Fitting a nanobody to a helical face of ComK

A mostly nonpolar surface with charged edges asks a binder to cover hydrocarbon closely while accommodating the polar groups around it. Such a site lies on ComK, a competence protein from Bacillus, where helical residues adjoin a strand and an arginine-bearing loop. The binder is a nanobody, with three variable loops (CDR1 to CDR3) on a supporting framework. All structures and binding changes here come from computation, and none is measured in the laboratory.

The target sequence, possibly a single domain, is: MHDEDSIHAISNSLMMLLPYKDPLYRTQIHTTQGILYSPKTPLELIKELIISHNFSTYEGRRKAISQKWDLQQNAPIPIDHRRFICAIPTKSPNAWECIWVFYKAIKKIKKGPNKQAILYFCNGDIETLPISYYKMKQQWRKAGNILAQMIMEDFHNGFLY

The starting nanobody is: QVQLQESGGGLVQPGGSLRLSCIASGRTSSIIVLGWFRQVPGKERTFVSGIVTIGDTTYYVNSVKGRFTISRDRAKNTVYLQMNSLKPEDTAVYYCAAKLRDSRQNYWGQGTQVTVSS

Predicted structure:
């Protein structure tokens, strides 16, 4: 009933996809404009973004990214590199608890009292996540590097004229 | 919707230095990468260096690594190319370029001549 077909249309405002325990809804979607709910899981929503933005499958894209950047599990997944849209998993994408965070929505990351990550979003929202500060910061840096390299490849090789 | 103006080119002896500047105006908030290309007469423009606005990550072609440094001043919307240990092979017209998030094409400046001659 929620407009899942429009996650592509709100991709520029996405901040987090949070697993949601509810009889009807599987994801709490955090956007710069507010919270939405979906009956689809966070990973299903990521798969839809990849199809709509890249015309490809999640598994194919994940494998290519892992190989190109020599990353193990939990690689950040670029969705639209020109708009800095990159989805960052907090743990294994197959884990029920996996939260997806969007690269460009993060302003800064601070260390919490139990060494957990406190994310300050560009819209002013603050969220403490069940992931260590160091792991979240590492994931954020990896996403930035992937995006920068994709942008530079377009700049260097592509449509120079 | 972006205008780029280069300056700082000139004639210099081998081993010398020059600093190129490029001032961006217009829709500068949409720029995702700024950089420099160069062109020798009769050849295609080739990449020299770029700086991506995400995290100010810098890139260089191998032939200039260790000799050239790209940087920017966000307040002045200016990108710089510090060129040290110049060689005759660096002689070219240097073009500032910008890519905007909404365009497939780069925006280009007019170019500035750099000549390295003994």
């Amino acid at each position: 009933m929620h407009d899942e077909d429009s996650i592509h249309a709100i991709s520029n405002s996405l901040m987090m996809l949070l697993p949601y325990k509810d009889p009807l809804y599987r994801t709490q979607i955090h956007t710069t404009q507010g919270i939405l709910y979906s009956p689809k899981t966070p990973l299903e929503l990521i798969k839809e973004l990849i199809i709509s933005h890249n015309f490809s499958t999640y598994e194919g894209r994940r494998k290519a990214i892992s190989q190109k950047w020599d990353l193990q599990q939990n690689a950040p997944i670029p969705i639209d590199h020109r708009r800095f849209i990159c989805a960052i998993p907090t743990k294994s994408p197959n884990a029920w608890e996996c939260i997806w965070v969007f690269y460009k929505a993060i302003k800064k990351i601070k260390k919490g009292p139990n060494k957990q990550a406190i994310l300050y979003f560009c819209n002013g929202d603050i969220e403490t996540l069940p992931i260590s500060y160091y792991k979240m910061k590492q994931q954020w840096r990896k996403a930035g590097n992937i995006l920068a390299q994709m942008i530079m490849e377009d700049f260097h090789n592509g449509f120079l004229y | 919707q972006v205008q780029l103006q280069e300056s700082g080119g000139g004639l210099v002896q081998p081993g010398g230095s020059l600093r190129l500047s490029c001032i961006a105006s217009g829709r500068t908030s949409s720029i995702i990468v700024l950089g420099w290309f160069r062109q020798v007469p009769g050849k295609e423009r080739t990449f020299v260096s770029g700086i991506v606005t995400i995290g100010d990550t810098t890139y260089y072609v191998n032939s200039v690594k260790g000799r050239f440094t790209i940087s920017r001043d966000r307040a002045k919307n200016t990108v710089y190319l510090q060129m040290n240990s110049l060689k005759p092979e660096d002689t070219a017209v240097y073009y500032c370029a910008a890519k905007l998030r909404d365009s497939r094409q780069n925006y280009w400046g007019q170019g500035t001549q750099v000549t390295v001659s003994s």

Numbering is sequential along each chain and follows no antibody scheme. Initially, CDR1 and CDR2 cover the target's Phe84, Ala148, Ile151 and Met152, the framework meets its Phe155, and CDR3 reaches its Arg82 and Arg83. Each trial makes substitutions in the reference, the best design so far, beginning with this one.

The I54T, T57Y, N106D variant will presumably bind far more weakly than the reference. In the reference, the binder's Ile54 and Thr57 in CDR2 rest against the target's Phe84, Tyr103 and Ala148, while Asn106 in CDR3 meets the target's Phe155. The variant has no reliable pose, so no single substitution can be blamed.

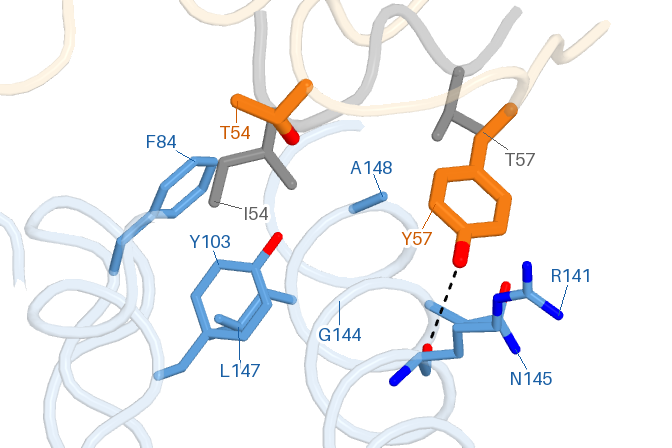
I54T and T57Y near the target's Phe84, Tyr103 and Ala148, with old side chains gray, new ones orange and target residues blue. Dashes in these pictures mark polar contacts in a single prediction; a bond that most other predictions lack is treated as absent in the text.

For K99S with Q105R, both in CDR3, predicted binding is higher, and the pair is carried forward. The binder's Lys99 lies against the target's Asp154 and Phe155, whereas serine hydrogen-bonds to the target's Arg82, as the backbones of binder Leu100 and Ser103 now do. The smaller, neutral residue may let the loop settle around that arginine. Binder Arg105 makes no steady contact where glutamine grazes the target's Phe159, though its contribution is not isolated.

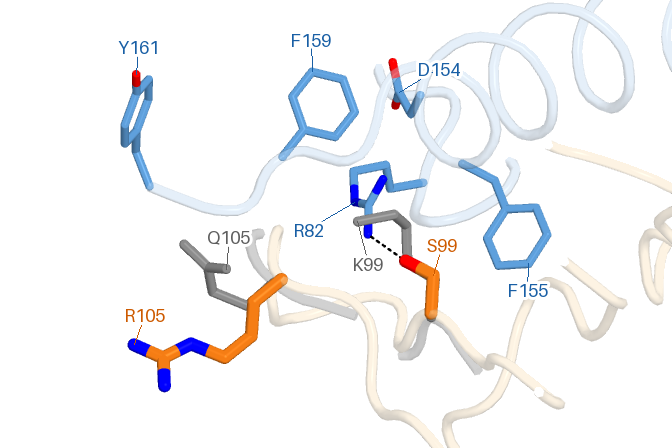
K99S and Q105R with the target's Arg82, Asp154, Phe155 and Phe159.

On this prediction, I54P with L100I would make binding weaker. Proline retains the target's Phe84 but loses its Tyr103, Gly144 and Leu147, while binder position 100 keeps its backbone bond to the target's Arg82. Proline's short reach is the likelier cause.

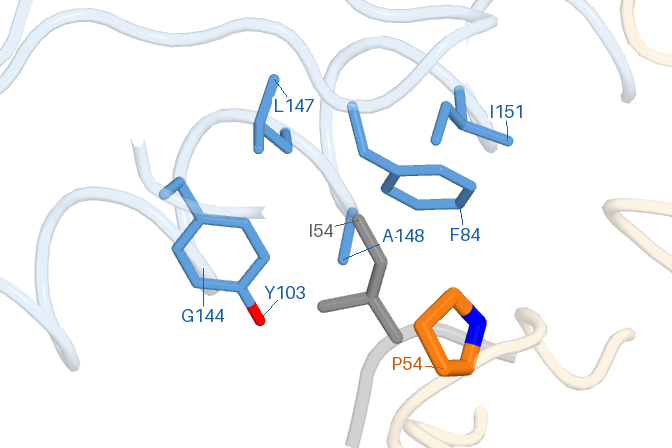
I54P beside the target's Phe84, Tyr103, Gly144 and Leu147.

After I32L, V52T and T57S, the binder likely binds much more loosely. The pose shifts: binder positions 32 in CDR1 and 52 in CDR2 both leave the target's Ile151, Ser57 slips off the target's Ala148, and the unchanged Ile54 loses its hold on the target's Phe84, Tyr103 and Leu147. Altered branching and added polarity may together spoil a close nonpolar fit.

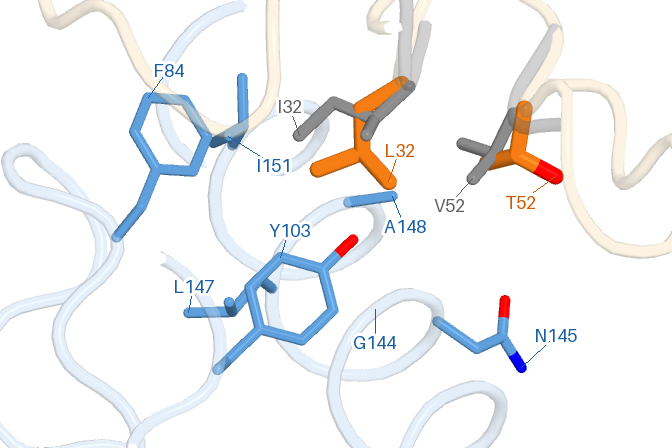
I32L and V52T near the target's Phe84, Ala148 and Ile151, with the old binder laid onto the new pose.

The N106V variant will presumably bind on par with the reference, which is retained. The binder's asparagine lies against the target's Phe155 and hydrogen-bonds to its backbone, whereas valine only brushes that region. The bond therefore seems dispensable here.

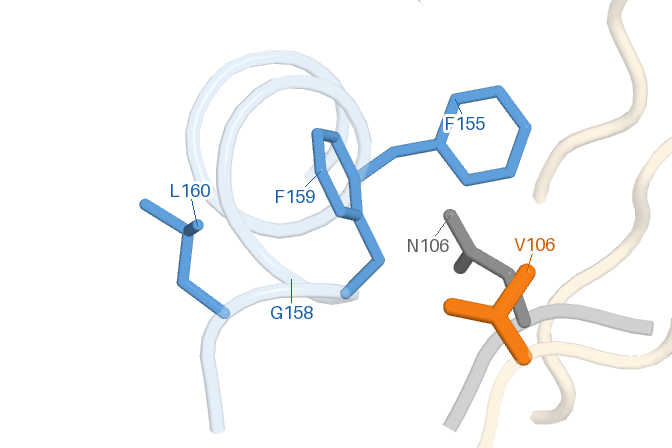
N106V beside the target's Phe155, Gly158 and Phe159.

For I32F, T57S and N106H, predicted binding is far lower. No dependable pose emerges. The binder's Ile32 fits among the target's Arg82, Phe84 and Ile151, where a phenyl ring may be too bulky, but the accompanying changes beside the target's Ala148 and Phe155 could also contribute.

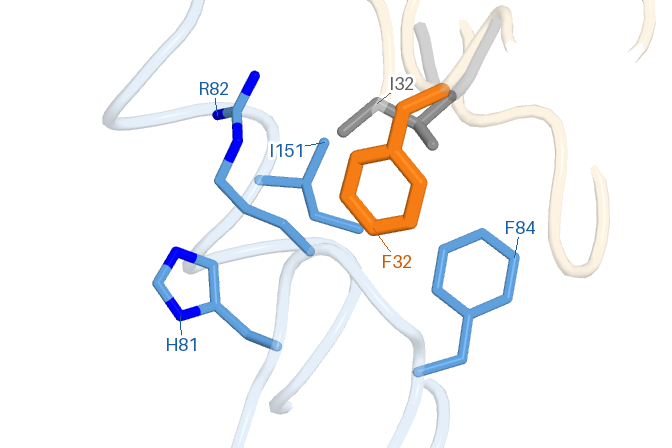
I32F near the target's Arg82, Phe84 and Ile151, with the variant laid onto the earlier pose.

On this prediction, G35A, V52I and I54V would make binding much weaker. The binder's Ala35, in CDR1, presses on the target's Phe155, which glycine only skims. The pose shifts, binder Ile52 loses the target's Ile151 and Met152, and Val54 has no steady partner. Each change is just one carbon, suggesting that shape matters as well as hydrophobicity.

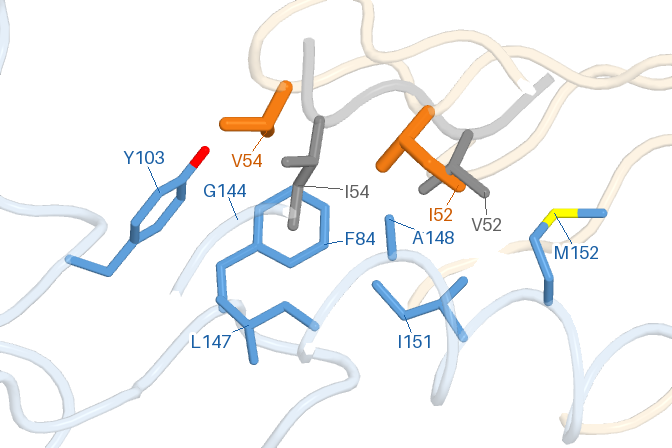
V52I and I54V near the target's Phe84, Ala148, Ile151 and Met152.

After G50S and L100A, the binder likely binds as before, and neither is kept. In CDR2, serine meets the target's Phe155 where glycine grazes its Met152. Alanine preserves the bond to the target's Arg82, as expected for a contact made through the backbone.

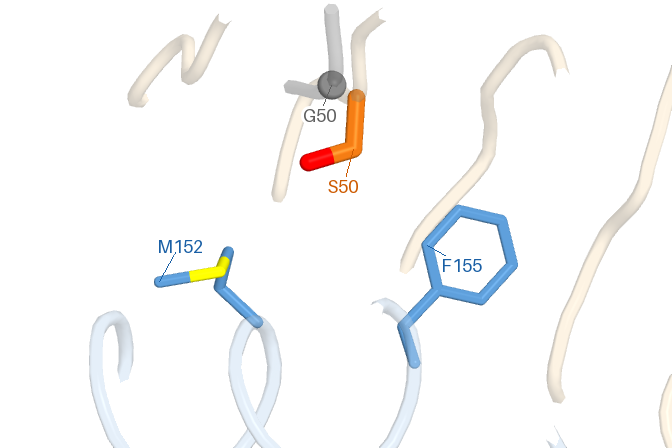
G50S beside the target's Met152 and Phe155.

The V33A variant will presumably bind more strongly, and it becomes the reference. This CDR1 position gives up the target's Ile151 but keeps its Phe155, which the binder's Ser99 now also touches. Trimming valine may let the aromatic ring seat more comfortably.

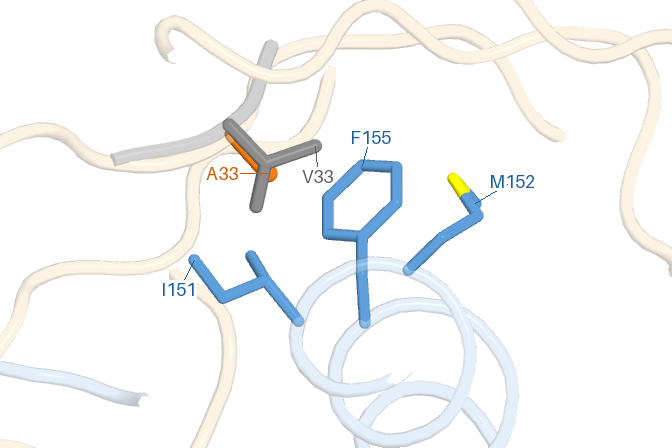
V33A beside the target's Ile151, Met152 and Phe155.

For L34G, Y59R and R104K, predicted binding is higher, and all are carried forward. In CDR2, tyrosine's hydrogen bond to the backbone of the target's Gln149 gives way to arginine's salt bridge with its Glu153 and hydrogen bond to its His156, while contact with its Met152 persists. Binder Lys104 lies against the target's Arg82 and Tyr161, where arginine only grazes Gly158, and binder position 34 remains marginal. Charge pairing is a plausible source of the gain, but it is not tested alone.

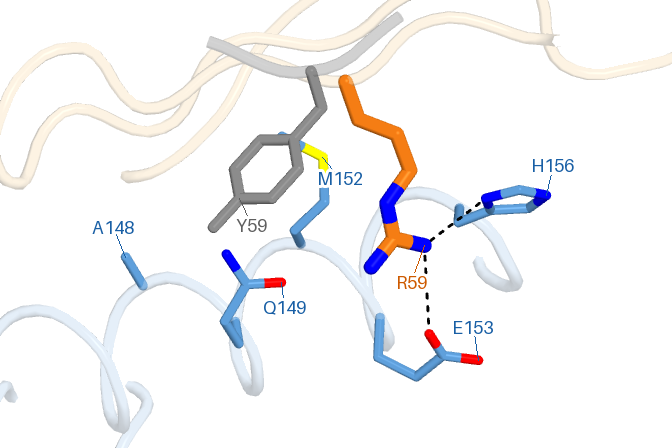
Y59R with the target's Gln149, Met152, Glu153 and His156.

On this prediction, L100F with N106T would make binding weaker. Phenylalanine keeps the backbone bond to the target's Arg82, but threonine loses the target's Phe155. The binder's Ser99 also releases that arginine, and its Phe37 leaves the target's His156 and Phe159. Since valine is tolerated at position 106, these wider losses may matter more than asparagine's hydrogen bond.

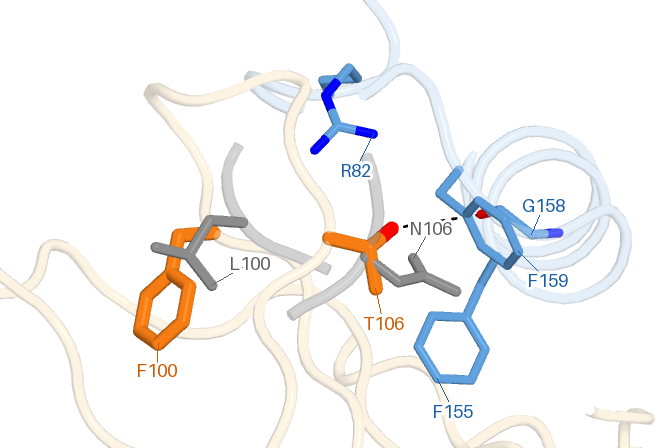
N106T and L100F with the target's Arg82, Phe155, Gly158 and Phe159.

After G35T, the binder likely binds far more loosely. No trustworthy pose is found. The binder's glycine sits just off the target's Phe155, so a branched side chain probably crowds the ring, consistent with the shifted pose of the variant containing G35A.

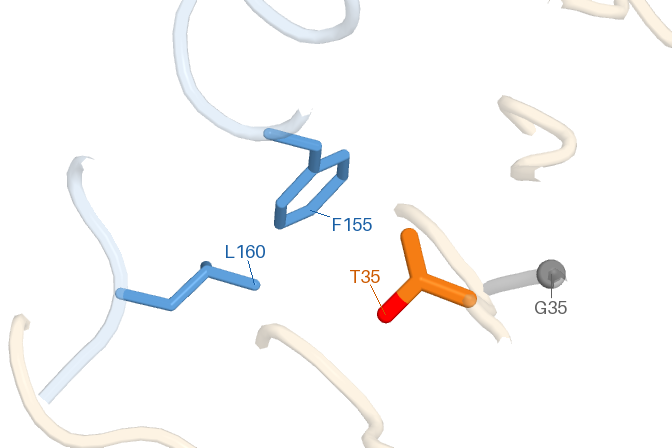
G35T near the target's Phe155 and Leu160.

The G34R variant will presumably bind about as well as the reference, and it is not adopted. Like leucine and glycine before it, arginine makes only glancing contact with the target's Phe155, suggesting that this side chain points away from the interface.

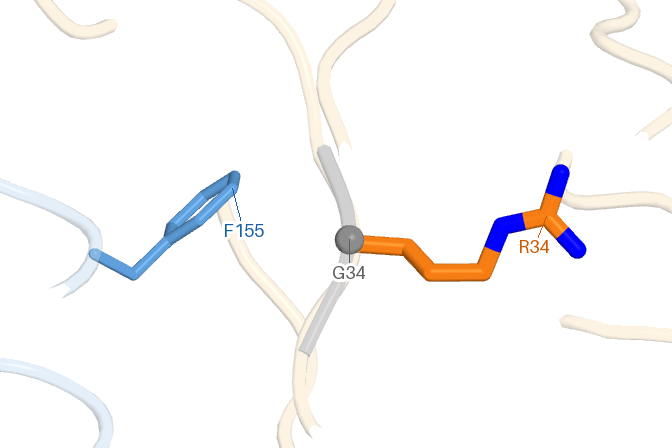
G34R near the target's Phe155.

For R101Y, predicted binding is steady, so the reference stands. This CDR3 position keeps its backbone bond to the target's Arg82, and tyrosine rests on the target's Arg83, which loses its salt bridge to the binder's Asp102. The gain and loss may cancel.

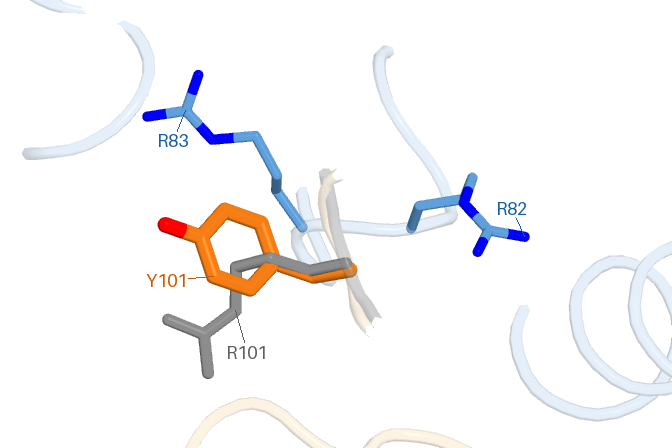
R101Y beside the target's Arg82 and Arg83.

On this prediction, G50I, L100D and N106W would make binding much weaker. In a different pose, the binder's Ile50 meets the target's Ile151, Trp106 meets the target's Phe155 and Tyr161, and Asp100 loses the backbone bond to the target's Arg82. Added bulk around the target's Phe155 may force the rearrangement, although the effects cannot be separated.

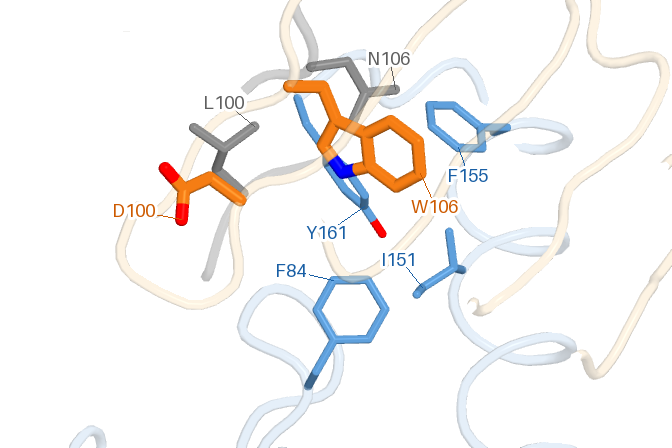
N106W and L100D near the target's Ile151, Phe155 and Tyr161, with the old binder laid onto the new pose.

After I32Y and I54F, the binder likely binds much more loosely. Tyrosine hydrogen-bonds to the target's Arg82 but leaves its Phe84, while phenylalanine gains the target's Ile151 and loses its Tyr103 and Gly144. The binder's Ser99 and Arg101 lose their bonds to the target's Arg82, suggesting that the larger rings disturb CDR3.

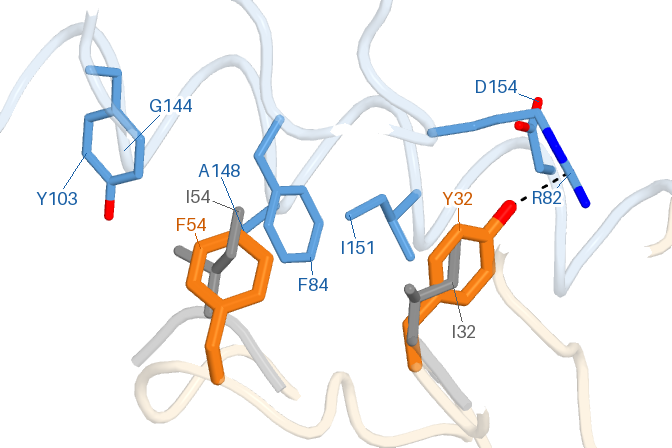
I54F and I32Y with the target's Arg82, Phe84, Tyr103 and Ile151.

The best design overall carries V33A, L34G, Y59R, K99S, R104K and Q105R. It has a confidently modelled interface and is predicted to bind far better than the start.

Its sequence is: QVQLQESGGGLVQPGGSLRLSCIASGRTSSIIAGGWFRQVPGKERTFVSGIVTIGDTTRYVNSVKGRFTISRDRAKNTVYLQMNSLKPEDTAVYYCAASLRDSKRNYWGQGTQVTVSS

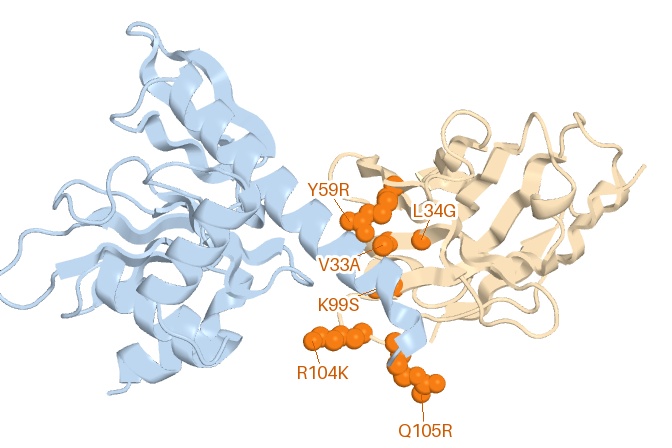
The final complex, with the target pale blue, the binder pale orange and side chains differing from the start as orange spheres.

The predictions favor closely fitted aliphatic side chains over the target's Phe84, Tyr103, Ala148, Ile151 and Met152, supplied by the binder's Ile32, Val52 and Ile54. Every variant altering these ranks lower, although always with several substitutions together. The target's Phe155 appears to need room, given by binder Ala33 and Gly35, with framework Phe37 and Phe47 alongside. At the edges, the favored design offers Ser99 and the CDR3 backbone to the target's Arg82, and Arg59 to the target's Glu153 and His156. Binder positions 34, 100, 101 and 106 each tolerate some change. The predictions argue against a branched residue at binder position 35, rings at 32 and 54, and any substitution that pulls CDR3 away from the target's Arg82.